# Nanobody substitutions against a DUF2384 domain-containing protein

The target is a DUF2384 domain-containing protein from Hyphomicrobiales.

Target sequence: MFTPRELEIAASAVVRLFRKWDLSDGTACQILGNLAPETYSAWQRSDFGQIDQDVGIRLSLLIGIHKCLRTLFKDPERGYSWIRIANSAFDHLPPLEVMAKGDIASLAYVRARLETMMTDVSSW

Starting nanobody, numbered sequentially along the chain: QVQLQESGGGLVQPGGSLRLSCAASGDVSSIVVMGWYRQSPGKQRELVATILQTGRTKHVYSVKGRFTISRENAKNAWYLQMNSLKPEDTGVYYCHARTESMPGSWGQGTQVTVSS

In silico complex, binder last:
Amino acid sequence: MFTPRELEIAASAVVRLFRKWDLSDGTACQILGNLAPETYSAWQRSDFGQIDQDVGIRLSLLIGIHKCLRTLFKDPERGYSWIRIANSAFDHLPPLEVMAKGDIASLAYVRARLETMMTDVSSW
Amino acid sequence: QVQLQESGGGLVQPGGSLRLSCAASGDVSSIVVMGWYRQSPGKQRELVATILQTGRTKHVYSVKGRFTISRENAKNAWYLQMNSLKPEDTGVYYCHARTESMPGSWGQGTQVTVSS
Repeated sequence: MFTPRELEIAASAVVRLFRKWDLSDGTACQILGNLAPETYSAWQRSDFGQIDQDVGIRLSLLIGIHKCLRTLFKDPERGYSWIRIANSAFDHLPPLEVMAKGDIASLAYVRARLETMMTDVSSW
Repeated sequence: QVQLQESGGGLVQPGGSLRLSCAASGDVSSIVVMGWYRQSPGKQRELVATILQTGRTKHVYSVKGRFTISRENAKNAWYLQMNSLKPEDTGVYYCHARTESMPGSWGQGTQVTVSS
């Protein structure tokens, strides 16, 4: 369960991330599970209101994706542009198109692929 | 595409040292993670160490303190320094590059044999 404060902080962080990714408001709303455009506009003005727990899960996954990109790419701009590069791991779609499907599973898959790319040392 | 060539393997006595090299050519700037893997006879290929584009490294427990992965940017080369070698380190060592958008690329491997 996310607290209201945690949700607000996460939403603020994701709005800043989406600006770095240079997303249209429409795409941003799609990624957030078809968030109402007026709700997203309010977030851009730091008016967060009540944020649903399922939106919170999406926010958390997006922050995780951002963290992975910042760890992998020495130049942050390469990390921001990565979401638009057609990628064999995603059936030759850009990761942005996968995220824009709007379901939690798609976000989780993008994050998981980035984590695999970083190569965690398994127990063996 | 990225092409990888390993070198530096050989026969060494227990306690000895070897330095493996992985030379990369092609779209080298697209490499985000480089890893060394090894395959012992009759076993599956396993991760040994990784280095990220940022320079952050990880080593598996069994080689920690003995092996060090590193990179030389000027030569598009990555290294695995192997010290205090043991017979169980015997195997074929491969480098593997992960790129921004393409499937990973493997080298052809270099044999390391630790035997008295």

All structures and binding effects described here are computed predictions, and none has been measured experimentally.

## CDR3 and the tip of CDR2

The first mutant, R98I/S101D, changes two CDR3 residues. Binder R98 hydrogen-bonds to the backbone of target T116 and M117 and lies against M117, while binder S101 pairs backbone to backbone with target S88. The mutant ranks lower than the start, and no reliable binding mode emerges. Isoleucine cannot make arginine's side-chain hydrogen bonds, but either substitution could be responsible.

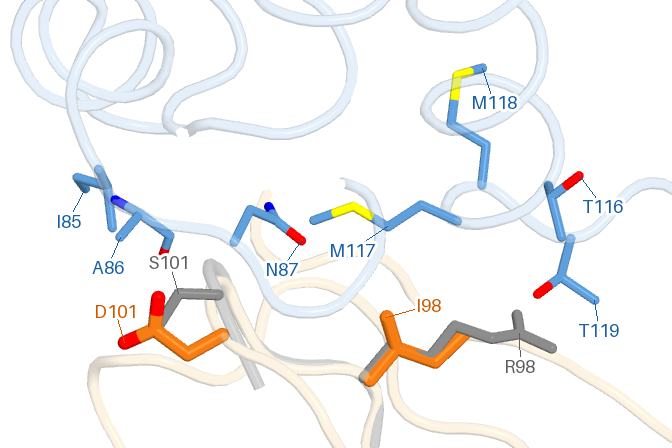
R98I/S101D laid onto the earlier design's pose near target N87, T116 and M117, with old side chains in gray, new ones in orange and target residues in blue. Throughout, dashed lines are the polar contacts of just the one model drawn; only those that persist from model to model count as bonds in the text.

E100D shortens a CDR3 glutamate that rests against target F73, forms a salt bridge with target R78 and hydrogen-bonds through its backbone to target W82 and N87. The predicted effect is strongly negative, and the nanobody can no longer be placed with confidence. The charge is unchanged, so reach probably matters: aspartate may be too short to both cover F73 and meet R78.

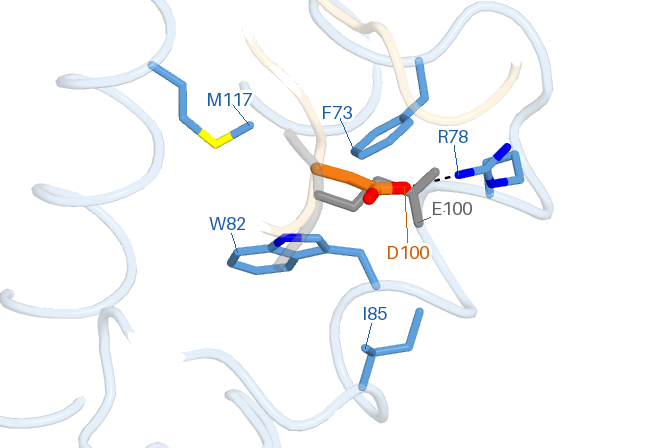
E100D with target F73, R78 and W82.

In T54L/S101T, the CDR2 threonine that hydrogen-bonds to the backbone of target T71 is replaced, along with the serine that pairs with target S88. The modelled interface deteriorates sharply and its geometry becomes uncertain. Leucine has no hydroxyl to offer T71, and a branched residue at 101 may disturb the loop, though the two effects cannot be separated.

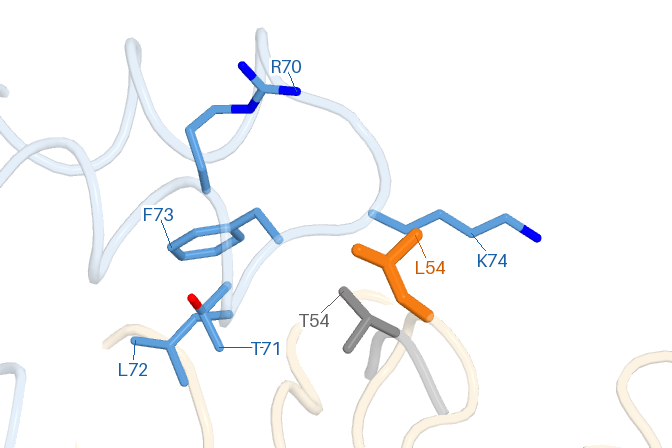
T54L with target T71, L72 and F73.

E100V returns to the glutamate beside target F73 and R78, this time with a small hydrophobe. It ranks far lower, again without a dependable pose. Valine has neither the length nor the charge, which fits the idea that this site needs both.

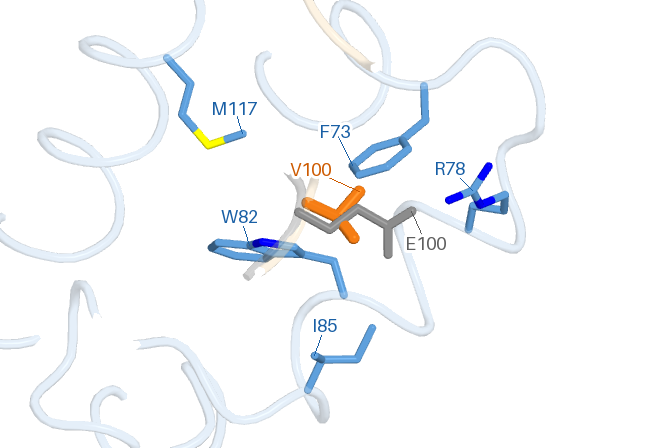
E100V with target F73, R78 and W82.

## CDR1, CDR2 and the area around target R78 and M117

S29W/R56Q alters two peripheral residues: S29 in CDR1 only grazes target R78, and R56 in CDR2 only grazes target T71. The predicted effect is negative, so the start remains the best design so far. No convincing complex is obtained, and such faint original contacts do not explain why.

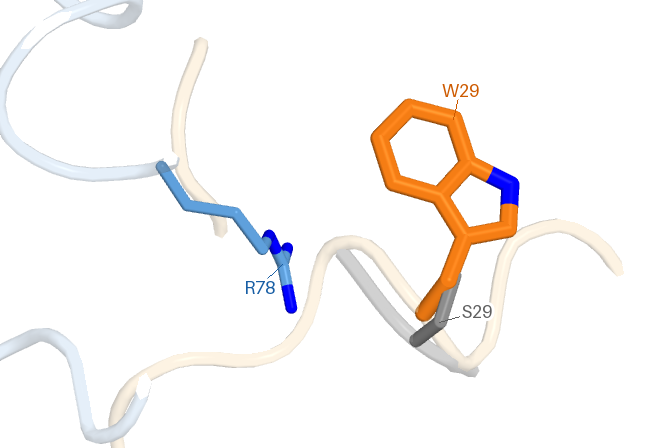
S29W beside target R78.

Q53D puts an acid in place of the CDR2 glutamine that hydrogen-bonds to the backbone of target K74. The modelled interface improves, making this the best design so far. The aspartate keeps that bond and adds a salt bridge with target R78, while binder L47 and V60 gain contact with target W124. The likely benefit is a second carboxylate, alongside binder E100, to complement the arginine.

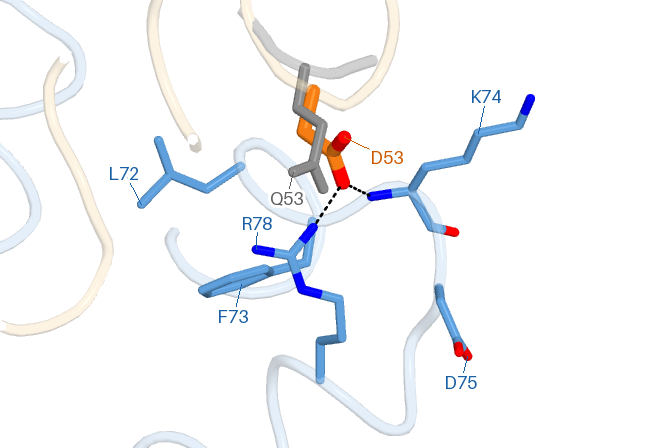
Q53D with target F73, K74 and R78.

Next, T99D adds an acid to CDR3, where the threonine just brushes target M117. This mutant ranks lower than the Q53D design. The aspartate finds no charged partner and stays marginal to M117. Binder S54's predecessor in this loop position, T54, is discussed above; here it gains contact with target K74, but binder S29 loses a backbone hydrogen bond to target R78, and binder L47 and V60 leave target W124. The cost is probably indirect, perhaps through the shape of CDR3.

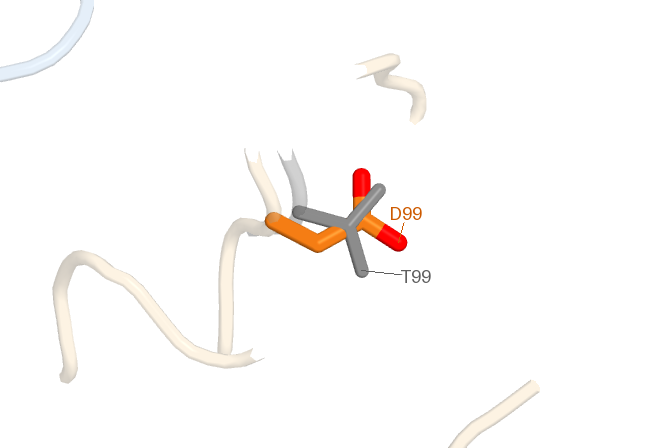
T99D, with no target residue near enough to be drawn.

T50V/R56F makes CDR2 more hydrophobic. Binder T50 has only a glancing contact with target W124, and binder R56 now lies against target T71. The predicted effect is strongly negative, with no trustworthy docking arrangement. Either polar group may matter to the loop or its approach to the target, but the pair does not reveal which.

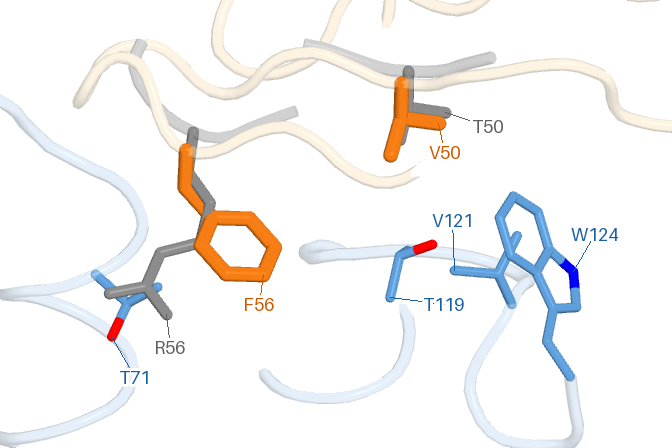
T50V/R56F with target T71, V121 and W124.

V33I adds one methyl group to a CDR1 valine at the fringe of target L72 and M117. The modelled interface deteriorates badly, and the binding mode is left undefined. The light original contacts do not account for this, though there may simply be no room for extra bulk.

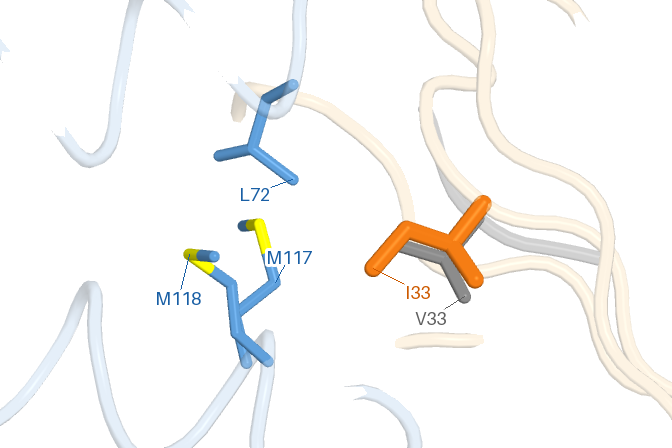
V33I with target L72, M117 and M118.

S29T also adds a methyl group in CDR1, at the serine whose backbone hydrogen-bonds to target R78. It ranks about the same and is not carried forward. The bond survives, as expected for a main-chain interaction. Binder L47 and V60 again lose target W124, suggesting that those contacts count for little.

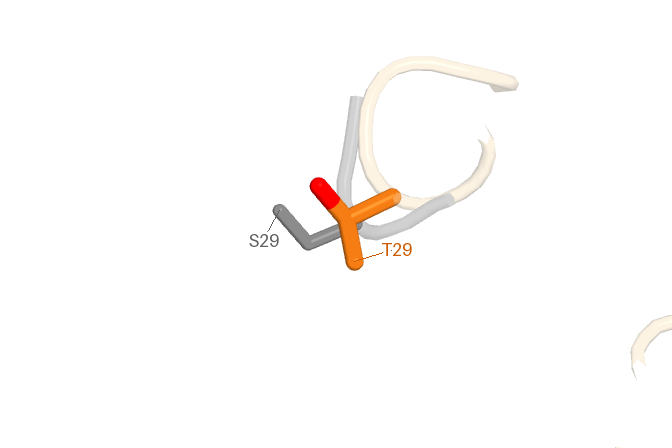
S29T, with no target residue within drawing range.

## CDR2 at target T71 and F73, and CDR3 near target S88

T54S/M102F trims one side chain and makes another aromatic. Binder T54 hydrogen-bonds to the backbone of target T71 and contacts T71 and F73, whereas binder M102 in CDR3 scarcely reaches target S88. The mutant ranks higher, and both substitutions join Q53D in the best design so far.

Binder S54 keeps the T71 bond and the F73 contact and adds a backbone pairing with target L72, which binder L52 now touches too. Binder F102 lies against target A89 and M117 and hydrogen-bonds through its backbone to target S88, while binder R98 gives up a salt bridge with target D120. A closer fit of CDR2 and better cover of M117 are both plausible reasons, and this mutant alone cannot distinguish them.

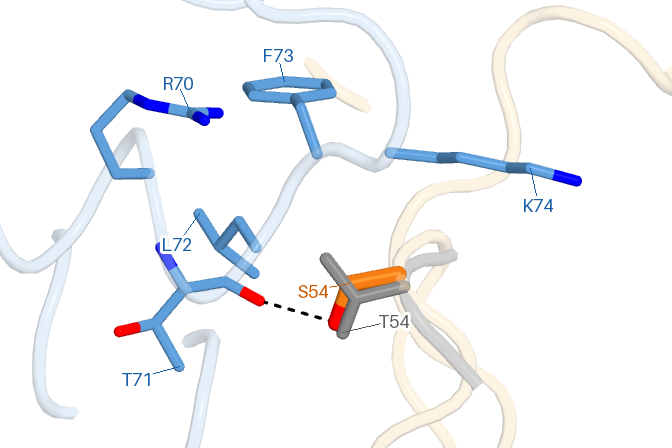
T54S with target T71, L72 and F73.

D53E/F102L makes two conservative changes. Binder D53 pairs with the backbone of target L72, touches F73 and bonds to the target's K74 backbone and R78 side chain, while binder F102 engages target S88, A89 and M117. The predicted effect is negative. The glutamate retains K74 and R78 but loses L72 and F73, and the leucine keeps only a faint touch on S88. Binder V32 also loses target M117, and binder E100 loses target I85. Both sites seem to fit less snugly, so neither can be singled out.

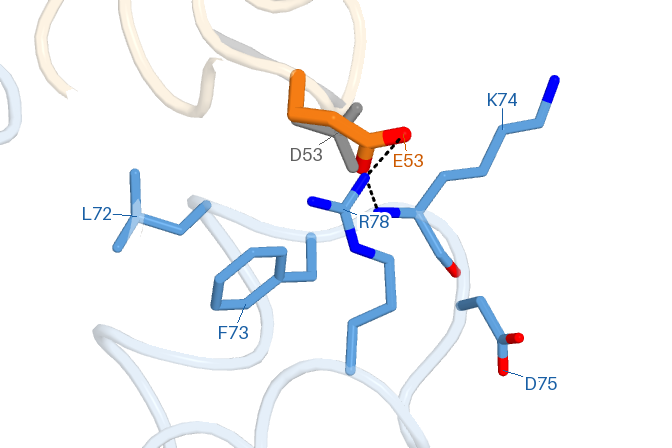
D53E with target L72, F73, K74 and R78.

T99Y tries an aromatic ring in place of the threonine that skims target M117. The modelled interface deteriorates. Despite its size, tyrosine makes no more of M117; binder E100 gains contact with target W82, and binder V32 loses M117. As with aspartate, the contacts give no clear cause, and threonine may just suit the loop better.

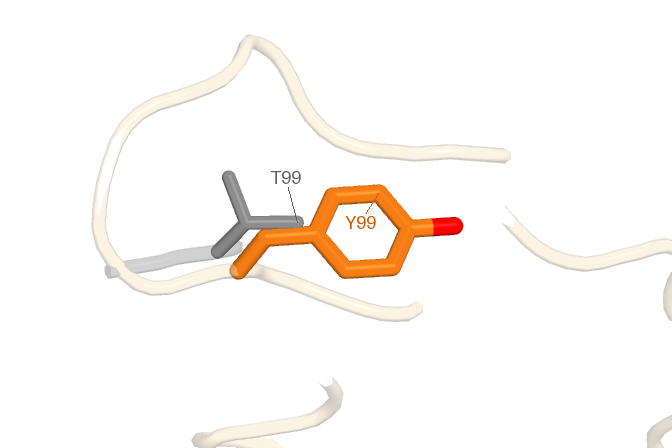
T99Y, with no target residue close enough to appear.

F102M restores the original methionine where phenylalanine contacts target A89 and M117 and bonds to target S88. The ranking is essentially unchanged, and F102 stays. Methionine keeps the backbone bond and the M117 contact, losing only A89. This mutant effectively isolates T54S, and suggests that serine supplied most of the earlier gain, perhaps because dropping a methyl group lets CDR2 settle against the target backbone.

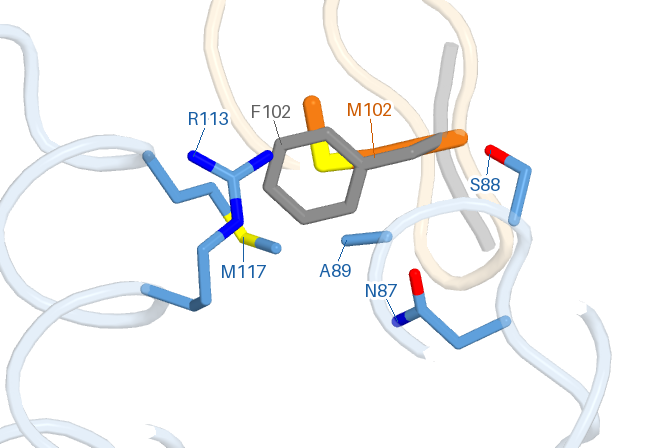
F102M with target S88, A89 and M117.

G104S gives a side chain to a CDR3 glycine that has no persistent contact with the target. Here the predicted effect is positive, and the substitution is added to the best design so far. The serine does not engage the target either, but binder F102 gains target R113 while binder V32 loses target M117. Serine may restrict the loop to a useful conformation, although the contacts alone do not establish this.

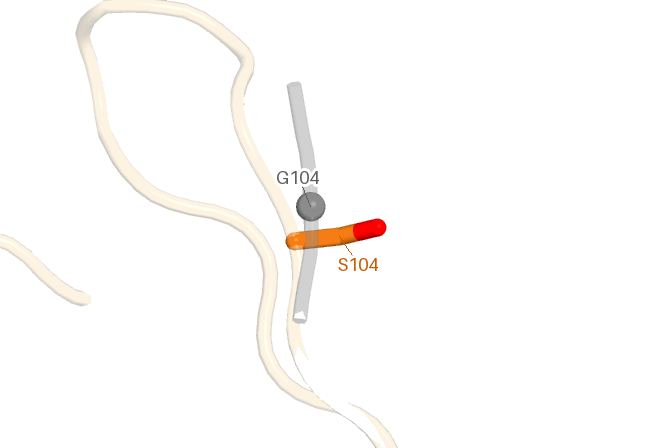
G104S, with no target residue near enough to be shown.

## The hydrophobic patch at target L72 and F73

V32L enlarges the CDR1 valine that sits against target L72 and F73. The mutant ranks far lower. Leucine holds on to F73 but loses L72, binder D53 comes away from F73, and binder T50 and K58 both lose target W124. The longer side chain probably wedges the surfaces apart.

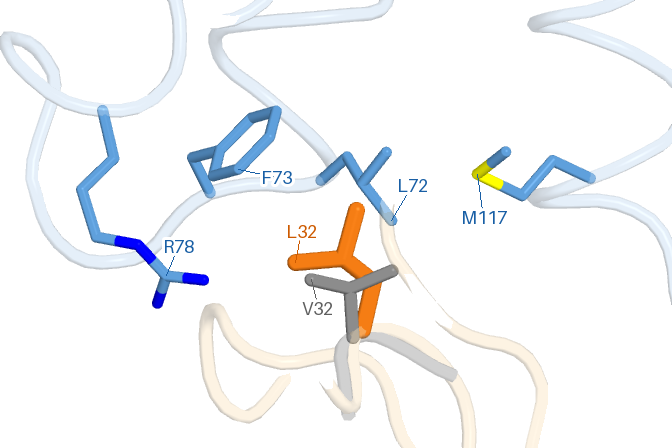
V32L with target L72, F73 and M117.

L52H/D53V changes neighbouring CDR2 residues: the leucine against target T71 and L72, and the aspartate that engages target L72, F73, K74 and R78. The modelled interface deteriorates severely, and no credible pose remains. A polar ring may suit the L72 surface poorly, and valine cannot form the salt bridge, so either could contribute.

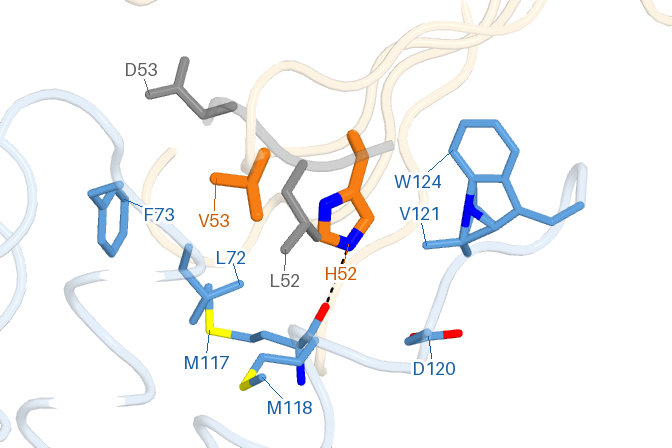
L52H/D53V with target L72, F73 and M117.

K58N/E100L replaces the CDR2 lysine lying along target W124 and the CDR3 glutamate that contacts target F73 and I85, bridges to R78 and bonds to W82 through its backbone. The predicted effect is strongly negative. The asparagine makes no lasting contact, and binder T50 also loses W124. The leucine touches target F73 and W82 and makes a backbone bond to target N87, but the salt bridge is gone. New contacts from binder V32 and R98 to target M117 do not compensate. Losing the charge is a likely cost, although K58N may share the blame.

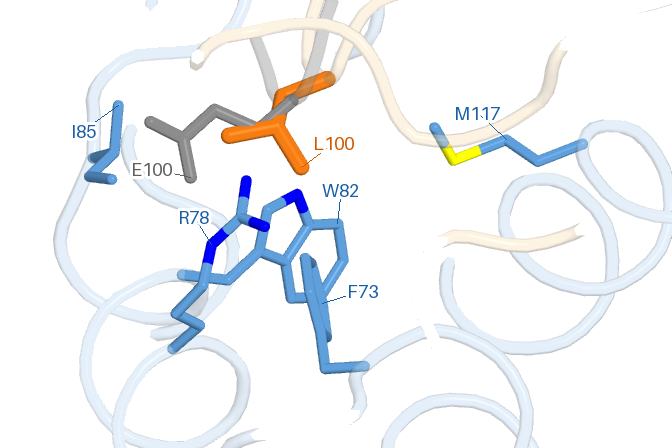
E100L with target F73, R78 and W82.

## The resulting interface

The best design overall is Q53D/T54S/M102F/G104S. It ranks far higher than the start, and its interface is predicted with confidence.

Final sequence: QVQLQESGGGLVQPGGSLRLSCAASGDVSSIVVMGWYRQSPGKQRELVATILDSGRTKHVYSVKGRFTISRENAKNAWYLQMNSLKPEDTGVYYCHARTESFPSSWGQGTQVTVSS

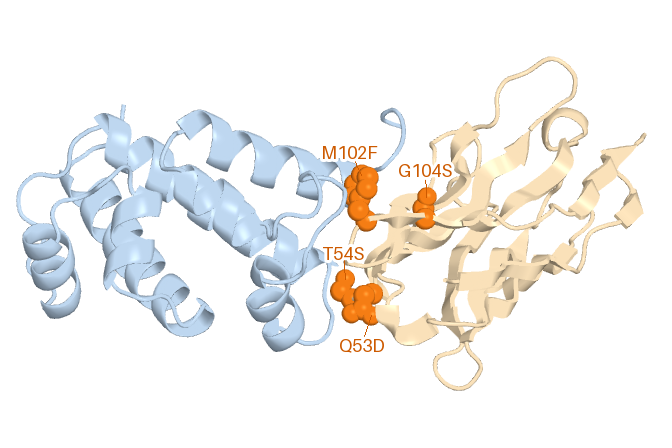
The whole final complex, with the target in pale blue, the binder in pale orange and the side chains that differ from the start as orange spheres.

The predictions favor two acids directed at target R78: aspartate at binder position 53 and glutamate at 100, both also touching target F73. Length appears to matter as well as charge, and every mutant that replaces E100 ranks far lower. Around target T71, L72 and F73, they favor a close fit, with a small hydroxyl-bearing serine at binder 54, valine at 32 and the original leucine at 52.

In CDR3, binder S101 pairs with the backbone of target S88, and binder R98 and F102 cover target M117. Methionine does about as well as phenylalanine at 102, and serine is preferred to glycine at 104 despite making no steady contact. Binder T50 and K58 against target W124, and binder R56 against target T71, line the edges, though their individual value is untested.

The changes to avoid, on these predictions, are extra bulk at binder 32 or 33, shortening or neutralizing E100, and replacing T99 with an acid or an aromatic ring.